# Reading a helical minibinder against a NifB/NifX family protein

The target is a NifB/NifX family molybdenum-iron cluster-binding protein from Pleomorphochaeta sp., and the sequence here may be just one of its domains. Proteins of this family are associated with building the metal cofactor of nitrogenase. The structures and binding effects below are all computed: presumably sensible guesses, not measurements.

Target sequence: MKIGIALMEKNIEKDINQTFARAPYFAIYNSDNKEVVYFNNAAKDVSGGAGVKAAQFFVDNNVDAIIAYRLGENAVQVLTKSNIKLFAPREELTAINNINLLIDNELNTLVDIHSGYHHG

Starting design: SLEGKTLEEYKELLSLEVKDLQKKGFTDENISDIIDYIQELITMKSREEAVNEIVESMGKDLLGKVDITDEEFKTILSNMFDILKERDKLLQ

This is the structural model for those sequences.
Amino acid sequence: MKIGIALMEKNIEKDINQTFARAPYFAIYNSDNKEVVYFNNAAKDVSGGAGVKAAQFFVDNNVDAIIAYRLGENAVQVLTKSNIKLFAPREELTAINNINLLIDNELNTLVDIHSGYHHG
Amino acid sequence: SLEGKTLEEYKELLSLEVKDLQKKGFTDENISDIIDYIQELITMKSREEAVNEIVESMGKDLLGKVDITDEEFKTILSNMFDILKERDKLLQ
């Protein structure tokens, strides 16, 4: 499973970046071999479509899931159209710890607000 | 007041701001980026902080290509921020 995240530094021992589209770096963690690849985010300085371009980057890299604090609705549309699953990080944990929680199926979906009842 | 509207009313209000941006020369790609950027900042920044960040990040390159002043752009962004913030409360 390939897991995408946004980072302030090229280090998954640090926190997931609170913003997505204009984060300076992306990482893709492959749970099958436990390898991570880091990328400079080409979309961080664009004047238009940064959310869509960031989402398309993960689509083009065959990512299966993304862990992000918040996504714009246009980025979400691109990601969900490609069947990429979206998860919310736990704020107190690093990127690698959140990745391990995702692998253990212990993270909430990013847009899981309709399990039949509303939560405040 | 902006509070207490329906989802359809917020959609209508947002569409008016979008149409204003389109009239000033913003592309659909520019507008989708603005909406996404606001949505990423909406829970961590005040309106003024978010608007200033978006103008600093996008405005230098973009404002040379569209028919808008900094003040007009900040006003539209402020309106969009408020609309999207209230709409998001209904989607929670």
């Amino acid at each position: 499973m390939k897991i995408g995240i946004a980072l302030m530094e090229k280090n998954i021992e640090k926190d997931i970046n609170q913003t997505f589209a204009r984060a300076p770096y992306f990482a893709i963690y492959n749970s099958d071999n436990k390898e991570v690849v880091y990328f400079n985010n080409a979309a961080k300085d664009v004047s238009g479509g940064a959310g869509v371009k960031a989402a398309q980057f993960f689509v083009d890299n065959n990512v299966d899931a993304i862990i992000a604090y918040r996504l714009g609705e246009n980025a979400v549309q691109v990601l969900t159209k490609s069947n990429i699953k979206l998860f919310a990080p736990r704020e107190e944990l690093t990127a690698i710890n959140n990745i391990n929680l995702l692998i253990d199926n212990e993270l909430n979906t990013l847009v899981d607000i309709h399990s039949g009842y509303h939560h405040g | 007041s902006l509070e207490g509207k329906t989802l359809e009313e917020y959609k209508e209000l947002l569409s008016l701001e979008v149409k204003d941006l389109q009239k000033k020369g913003f592309t659909d790609e520019n507008i989708s980026d603005i909406i996404d950027y606001i949505q990423e900042l909406i829970t961590m920044k005040s309106r003024e902080e978010a608007v200033n960040e978006i103008v600093e990040s996008m405005g230098k390159d973009l404002l040379g290509k569209v028919d808008i002043t900094d003040e007009e752009f900040k006003t539209i962004l402020s309106n969009m921020f408020d609309i999207l913030k209230e709409r998001d409360k209904l989607l929670q």

The starting design is a 92-residue minibinder made of helices, and its second helix does most of the touching. Near the start of that helix, the binder's Glu29 and Asp33 lie against the target's Gly48 and Gly49, and Asp33 also forms a salt bridge with the target's Arg22. Further along, the binder's Asp36 and Gln39 meet the stretch from Gly72 to Ala75, while Glu40 and Met44 reach the loop from Gln18 to Ala21. Helices 3 and 4 add polar contacts at the edges, including salt bridges from the binder's Arg87 to the target's Glu73 and from its Asp88 to the target's Arg70. This design is the first reference.

## Helix 2 against the target's loops

What happens if a neutral amide becomes an acid of nearly the same size? The first step tests Q39E. In the reference, the binder's Gln39 rests against the target's Gly72 and Glu73, and its side chain hydrogen-bonds to Glu73, both backbone and side chain. Its own backbone also bonds to Arg70.

Result: The replacement is predicted to diminish binding by a large margin, and the model no longer places the binder with confidence. A likely reason is that Glu39 brings a negative charge up to the target's Glu73, which is also negative. The reference stays.

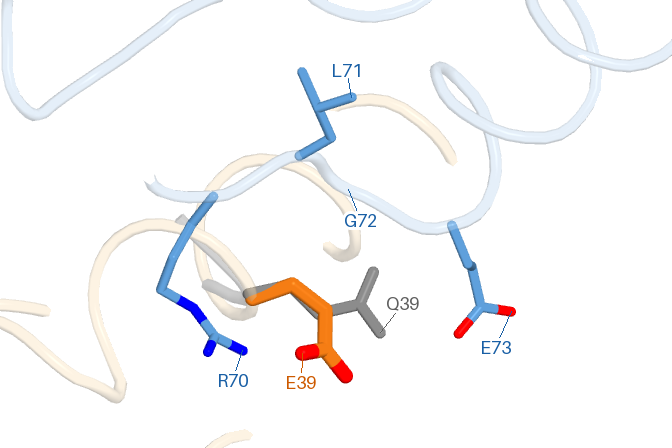
Q39E laid onto the earlier design's pose, with the old side chain in gray, the new one in orange and the target's Arg70, Leu71, Gly72 and Glu73 in blue. Dashes in these pictures mark polar contacts in a single prediction; the discussion ignores those that don't recur across predictions.

Can an aromatic ring stand in for a small acid beside the glycines? The next step is D33Y. The binder's Asp33 forms a salt bridge with the target's Arg22, sits against Gly48, Gly49 and Ala50, and hydrogen-bonds to the backbone of the last two.

Result: Predicted binding is strongly reduced, with no placement the model trusts. Tyrosine is much larger and lacks the negative charge that pairs with Arg22, so the loss of that charge probably matters here. The reference is unchanged.

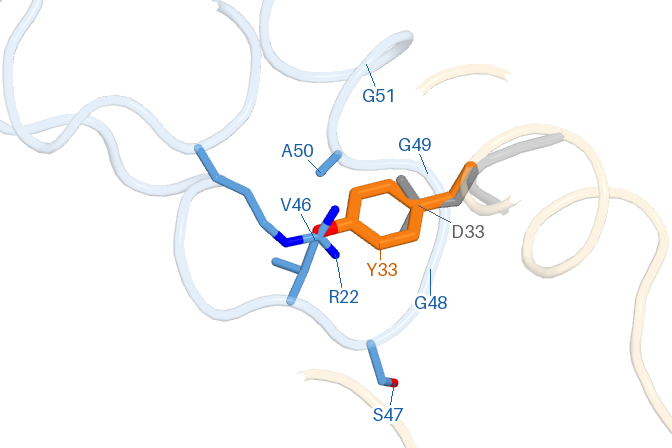
D33Y laid onto the earlier design's pose, near the target's Arg22 and the stretch from Val46 to Gly51.

Does the charge at position 40 matter? This step reverses it with E40K. The side chain of the binder's Glu40 hydrogen-bonds to the backbone of the target's Phe20 and Ala21, and it also lies against Phe20.

Result: The variant scores far below the reference, and its docked position becomes uncertain. Lysine has the opposite charge and cannot simply replace an acid in those hydrogen bonds, which is a plausible cause. Glu40 is kept.

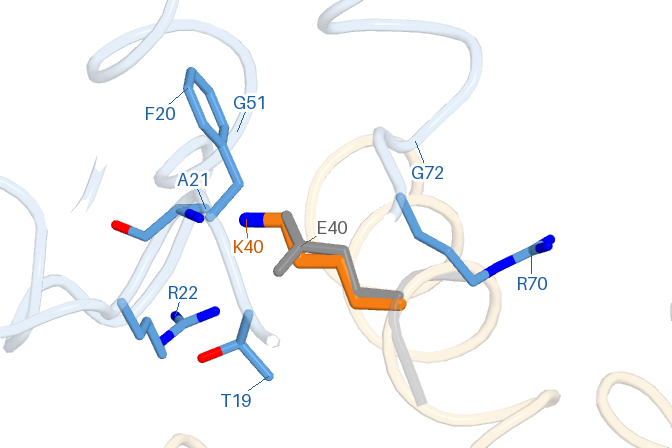
E40K laid onto the earlier design's pose, with the target's Thr19, Phe20, Ala21 and Arg22 among the residues drawn.

Would a greasy side chain do better one turn earlier in the helix? The replacement is D36L. The binder's Asp36 touches the target's Gly72 and Asn74, and its side chain hydrogen-bonds to the backbone of Glu73, Asn74 and Ala75 as well as to the Asn74 side chain.

Result: The predicted effect is negative and large, and the model loses confidence in the pose. Leucine cannot form side-chain hydrogen bonds, so it probably leaves this polar patch unsatisfied. The reference stands.

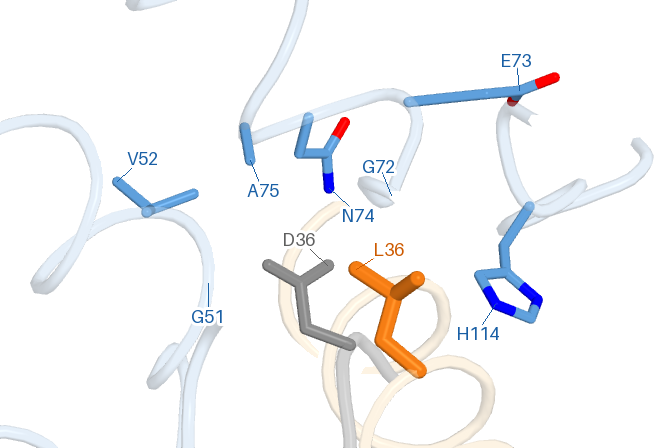
D36L beside the target's Gly72, Glu73, Asn74 and Ala75.

If a ring does not suit position 33, what about a long, positively charged chain? This step makes D33K, again replacing the acid that pairs with the target's Arg22 and bonds to the backbone of Gly49 and Ala50.

Result: D33K is predicted to be very harmful, and again no reliable placement emerges. Lysine would set a positive charge near Arg22 where the reference has a negative one, so repulsion is a reasonable guess. Asp33 remains.

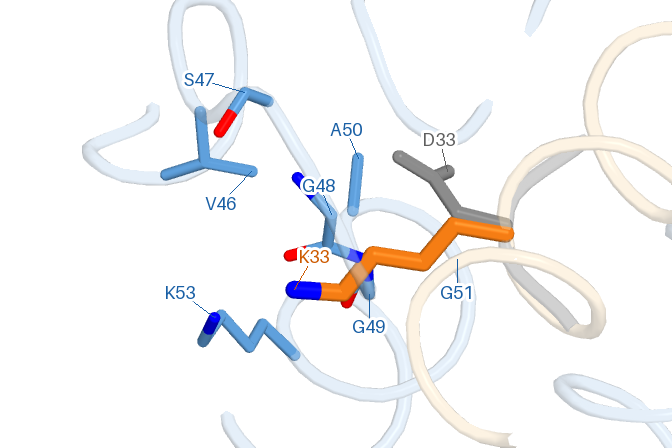
D33K laid onto the earlier design's pose, near the target's Gly48, Gly49, Ala50 and Lys53.

Does the far end of the helix need a nonpolar residue? M44E puts an acid there. The binder's Met44 lies against the target's Gln18 and Thr19.

Result: Predicted binding falls sharply, and the pose is no longer dependable. Glutamate gives up methionine's nonpolar surface for a charge, with no positive partner among the residues Met44 touches, which may explain the drop. Met44 stays in the reference.

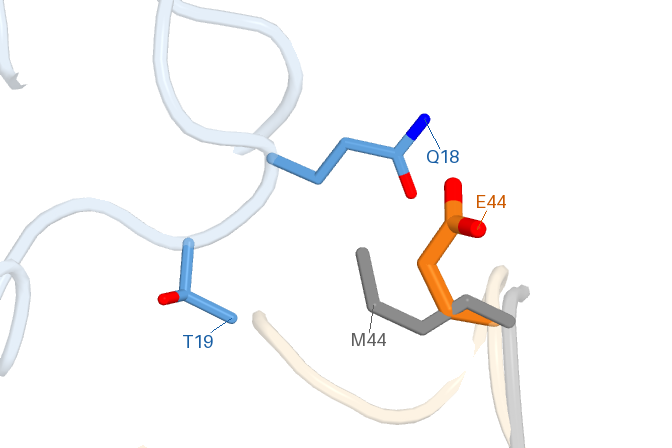
M44E laid onto the earlier design's pose, with the target's Gln18 and Thr19.

## The C-terminal end, and helix 2 again

Can the last residue be put to work? Q92L changes the loop residue that ends the chain. The binder's Gln92 makes no lasting contact with the target.

Result: Predicted binding is essentially unchanged. The new Leu92 does rest against the target's Ile113, and the binder's Leu62 picks up a contact with Ser47, yet neither seems to add much. The replacement is not carried forward.

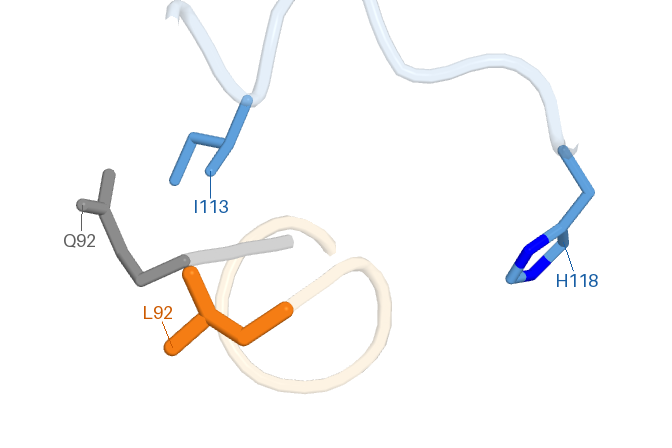
Q92L near the target's Ile113 and His118.

How much of Asp36's role depends on its charge? D36N is a gentle probe, since asparagine is close to aspartate in size and still polar. The binder's Asp36 is the residue bonded to the target's backbone from Glu73 to Ala75 and to the Asn74 side chain.

Result: Even this small change scores far below the reference, with no confident placement. Because size and polarity are nearly preserved, the lost negative charge is the likeliest culprit. Asp36 is retained.

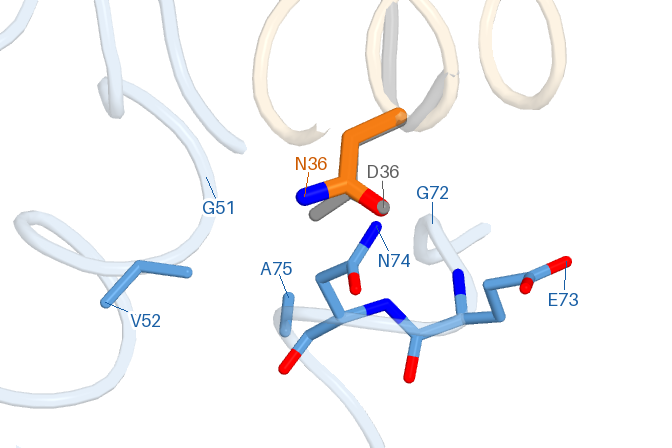
D36N laid onto the earlier design's pose, with the target's Glu73, Asn74 and Ala75 among the residues drawn.

What if the leucine near the end of helix 4 becomes polar? The step is L91Q. The binder's Leu91 makes only slight contact with the target's His114.

Result: The replacement is predicted to boost binding, a plain improvement. Gln91 now hydrogen-bonds to His114, and a polar side chain probably suits this neighbor better than a nonpolar one. L91Q is carried forward, and the design containing it becomes the reference.

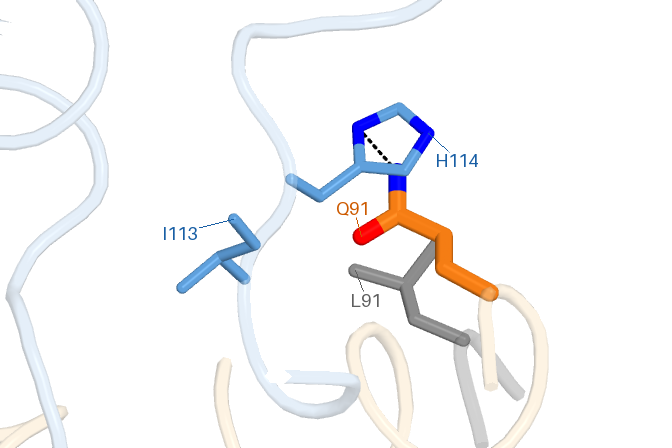
L91Q beside the target's Ile113 and His114.

Could histidine, smaller than tyrosine and able to hydrogen-bond, work at position 33? D33H is tried on the new reference, where the binder's Asp33 still pairs with the target's Arg22 and bonds to the backbone of Gly49 and Ala50.

Result: The predicted effect is strongly negative, and confidence in the pose is lost. Like tyrosine and lysine before it, histidine lacks the acid's negative charge, which fits all three outcomes. The reference keeps Asp33.

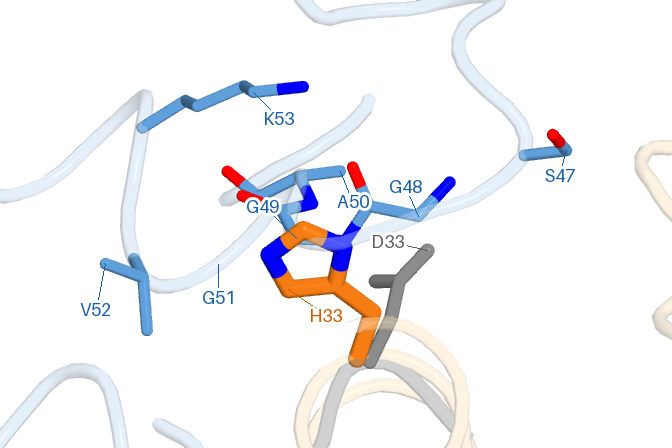
D33H laid onto the earlier design's pose, with the target's Gly48, Gly49 and Ala50 among the residues drawn.

Since the target's Glu73 is negative, does a positive residue at position 39 help? Q39R tests this. The binder's Gln39 sits against Gly72 and Glu73 and hydrogen-bonds to Glu73 through its side chain.

Result: Q39R is predicted to be severely harmful, leaving no trustworthy placement. Opposite charge alone evidently does not satisfy this site; arginine is also larger than glutamine, and that extra bulk may be hard to fit. Gln39 stays.

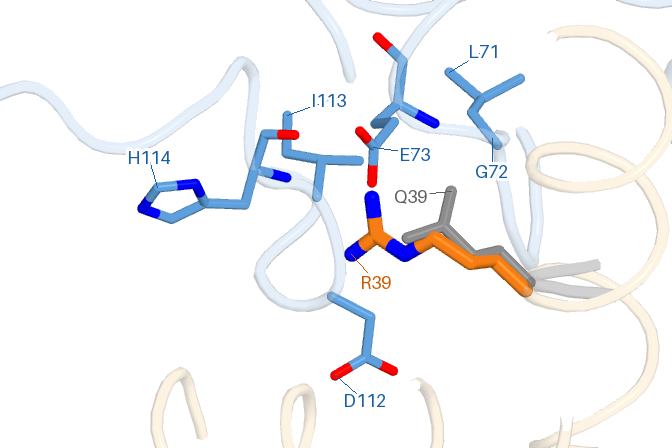
Q39R laid onto the earlier design's pose, with the target's Gly72, Glu73 and Ile113 among the residues drawn.

## Helices 3 and 1, away from the target

Does a little extra bulk matter where nothing touches the target? A50V alters the binder's own Ala50, in helix 3, which has no lasting target contact.

Result: Predicted binding is greatly reduced, and the model cannot settle on a pose. The contacts do not explain why. The reference is unaltered.

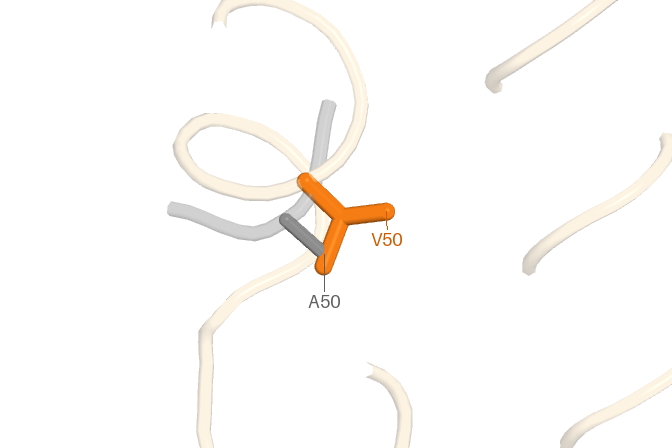
A50V in the binder's helix 3, where no target residue is close enough to be drawn.

And in helix 1? K11T swaps a long, charged side chain for a short, neutral one. The binder's Lys11 also has no lasting contact with the target.

Result: The variant scores far below the reference. Thr11 gains no contact of its own, but the whole binder shifts: its Val18, Ile31 and Ser32 move against the target's Tyr117, while Ser32 loses its backbone bond to Asn74 and Asp33 loses its contacts with Gly49. Those losses fit the drop, though the contacts do not show why position 11 triggers the shift. Lys11 remains.

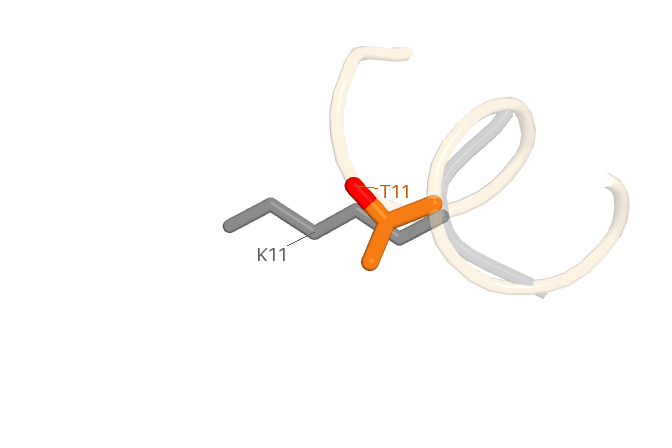
K11T with the old binder laid onto the new pose, where no target residue is close enough to be drawn.

## Helix 4 beside Arg70

Would a slightly longer acid serve better at position 88? The step is D88E. The starting design paired the binder's Asp88 with the target's Arg70, but in the current reference that contact is not maintained.

Result: The predicted effect is positive, and plainly so. Glu88 forms a salt bridge with Arg70, perhaps because its longer chain reaches more easily, while the binder's Met58 loses its contact with Ser47. D88E joins L91Q in the reference.

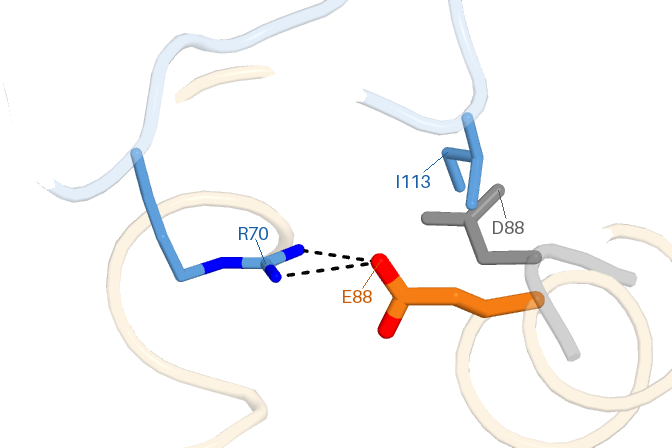
D88E with the target's Arg70 and Ile113.

What does reversing that charge do? E88R replaces the acid now paired with the target's Arg70.

Result: Predicted binding drops by a large amount. Arg88 sits near Arg70, a like charge, and pairs with the target's Asp112 instead. The binder shifts toward Tyr117 and loses contacts from Ser32, Ile35 and Asp36 to the Gly72 to Asn74 stretch. Repulsion between the two arginines is a likely contributor. Glu88 is kept.

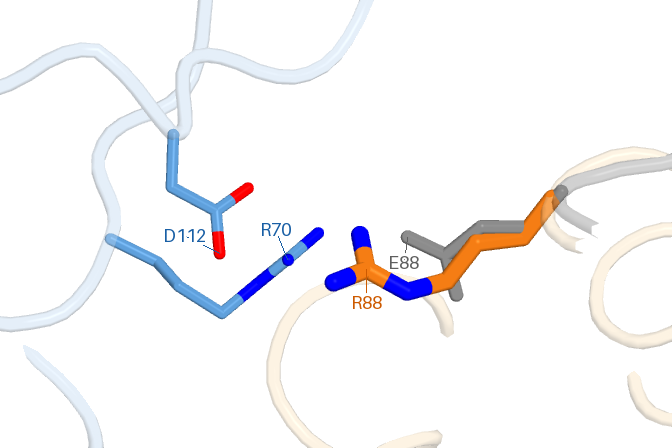
E88R with the old binder laid onto the new pose, beside the target's Arg70 and Asp112.

## Helix 3 beside Arg22

Can helix 3 offer the target's Arg22 a charge as well? S57D replaces the binder's Ser57, which makes only marginal contact with that arginine.

Result: The replacement is predicted to be helpful, again by a plain margin. Asp57 forms a salt bridge with Arg22, and opposite charges are a natural explanation. S57D is carried forward alongside L91Q and D88E.

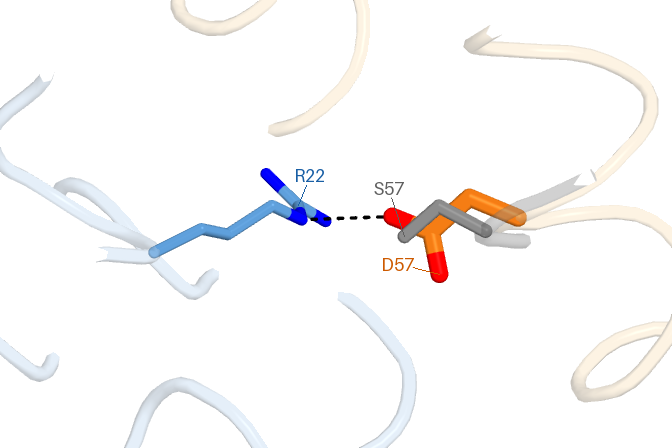
S57D beside the target's Arg22.

## Helices 2 and 4 around Arg70

Is the acid at position 40 enough, or does its length count too? E40D keeps the charge but shortens the chain. The binder's Glu40 hydrogen-bonds to the backbone of the target's Phe20 and Ala21 and rests against Phe20 and Leu71.

Result: E40D is predicted to diminish binding heavily, with no confident pose. The shorter aspartate may not reach the same partners. Glu40 stays in the reference.

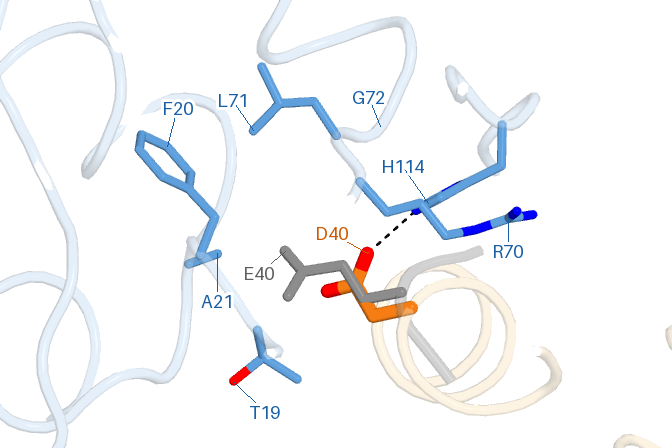
E40D with the target's Phe20, Ala21 and Leu71 among the residues drawn.

Finally for this region, does position 88 need its charge at all? E88Q keeps the length of the binder's Glu88 but removes the charge that pairs with the target's Arg70.

Result: Predicted binding is about the same. Gln88 makes no lasting target contact, while the binder's Glu40, Thr43 and Met44 adjust around Arg70, with Thr43 now hydrogen-bonding to it. That rearrangement may compensate, and it suggests that the salt bridge is not the whole story of D88E. The reference keeps Glu88.

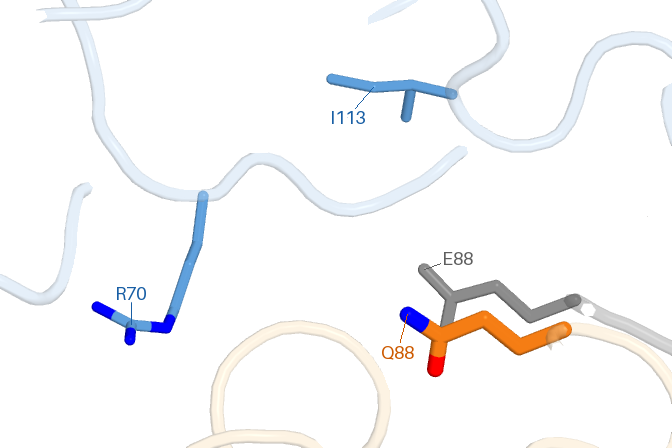
E88Q with the target's Arg70 and Ile113.

## The finished design

The overall best is the reference carrying L91Q, D88E and S57D, predicted to bind far better than the starting design.

Final design: SLEGKTLEEYKELLSLEVKDLQKKGFTDENISDIIDYIQELITMKSREEAVNEIVEDMGKDLLGKVDITDEEFKTILSNMFDILKEREKLQQ

Its modelled interface is confident. Helix 2 keeps its central contacts, Asp57 and Glu88 hold their salt bridges, and Gln91 now hydrogen-bonds to the backbone of the target's Ile113. The binder's Glu29 also pairs with Lys53, although position 29 itself never changed.

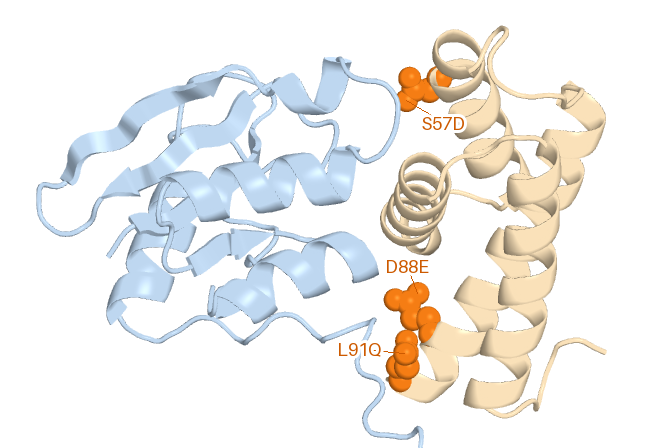
The whole final complex, with the target in pale blue, the binder in pale orange and the side chains that differ from the start as orange spheres.

## What this target wants from a binder

The predictions favor a helix whose polar side chains match the target's loops closely. Position 33 wants an aspartate, facing Arg22 and the glycines; tyrosine, lysine and histidine all fail there in the model. Position 36 also wants aspartate, since even asparagine is predicted to be far worse. Position 39 favors a neutral glutamine over either charge tried, and position 40 wants a glutamate, with both its charge and its length. Position 44 favors nonpolar methionine over an acid, on the evidence of one replacement.

Around this core, the predictions favor an acid at position 57 to meet Arg22 and a polar glutamine at position 91 near Ile113 and His114. At position 88, glutamate scores above aspartate, glutamine does about as well, and arginine is best avoided beside Arg70. Added grease at position 92 brings a contact but no clear gain.

Finally, residues that never touch the target are not automatically free to change. Ala50 and Lys11 each tolerate their one tested replacement badly, for reasons the contacts leave open.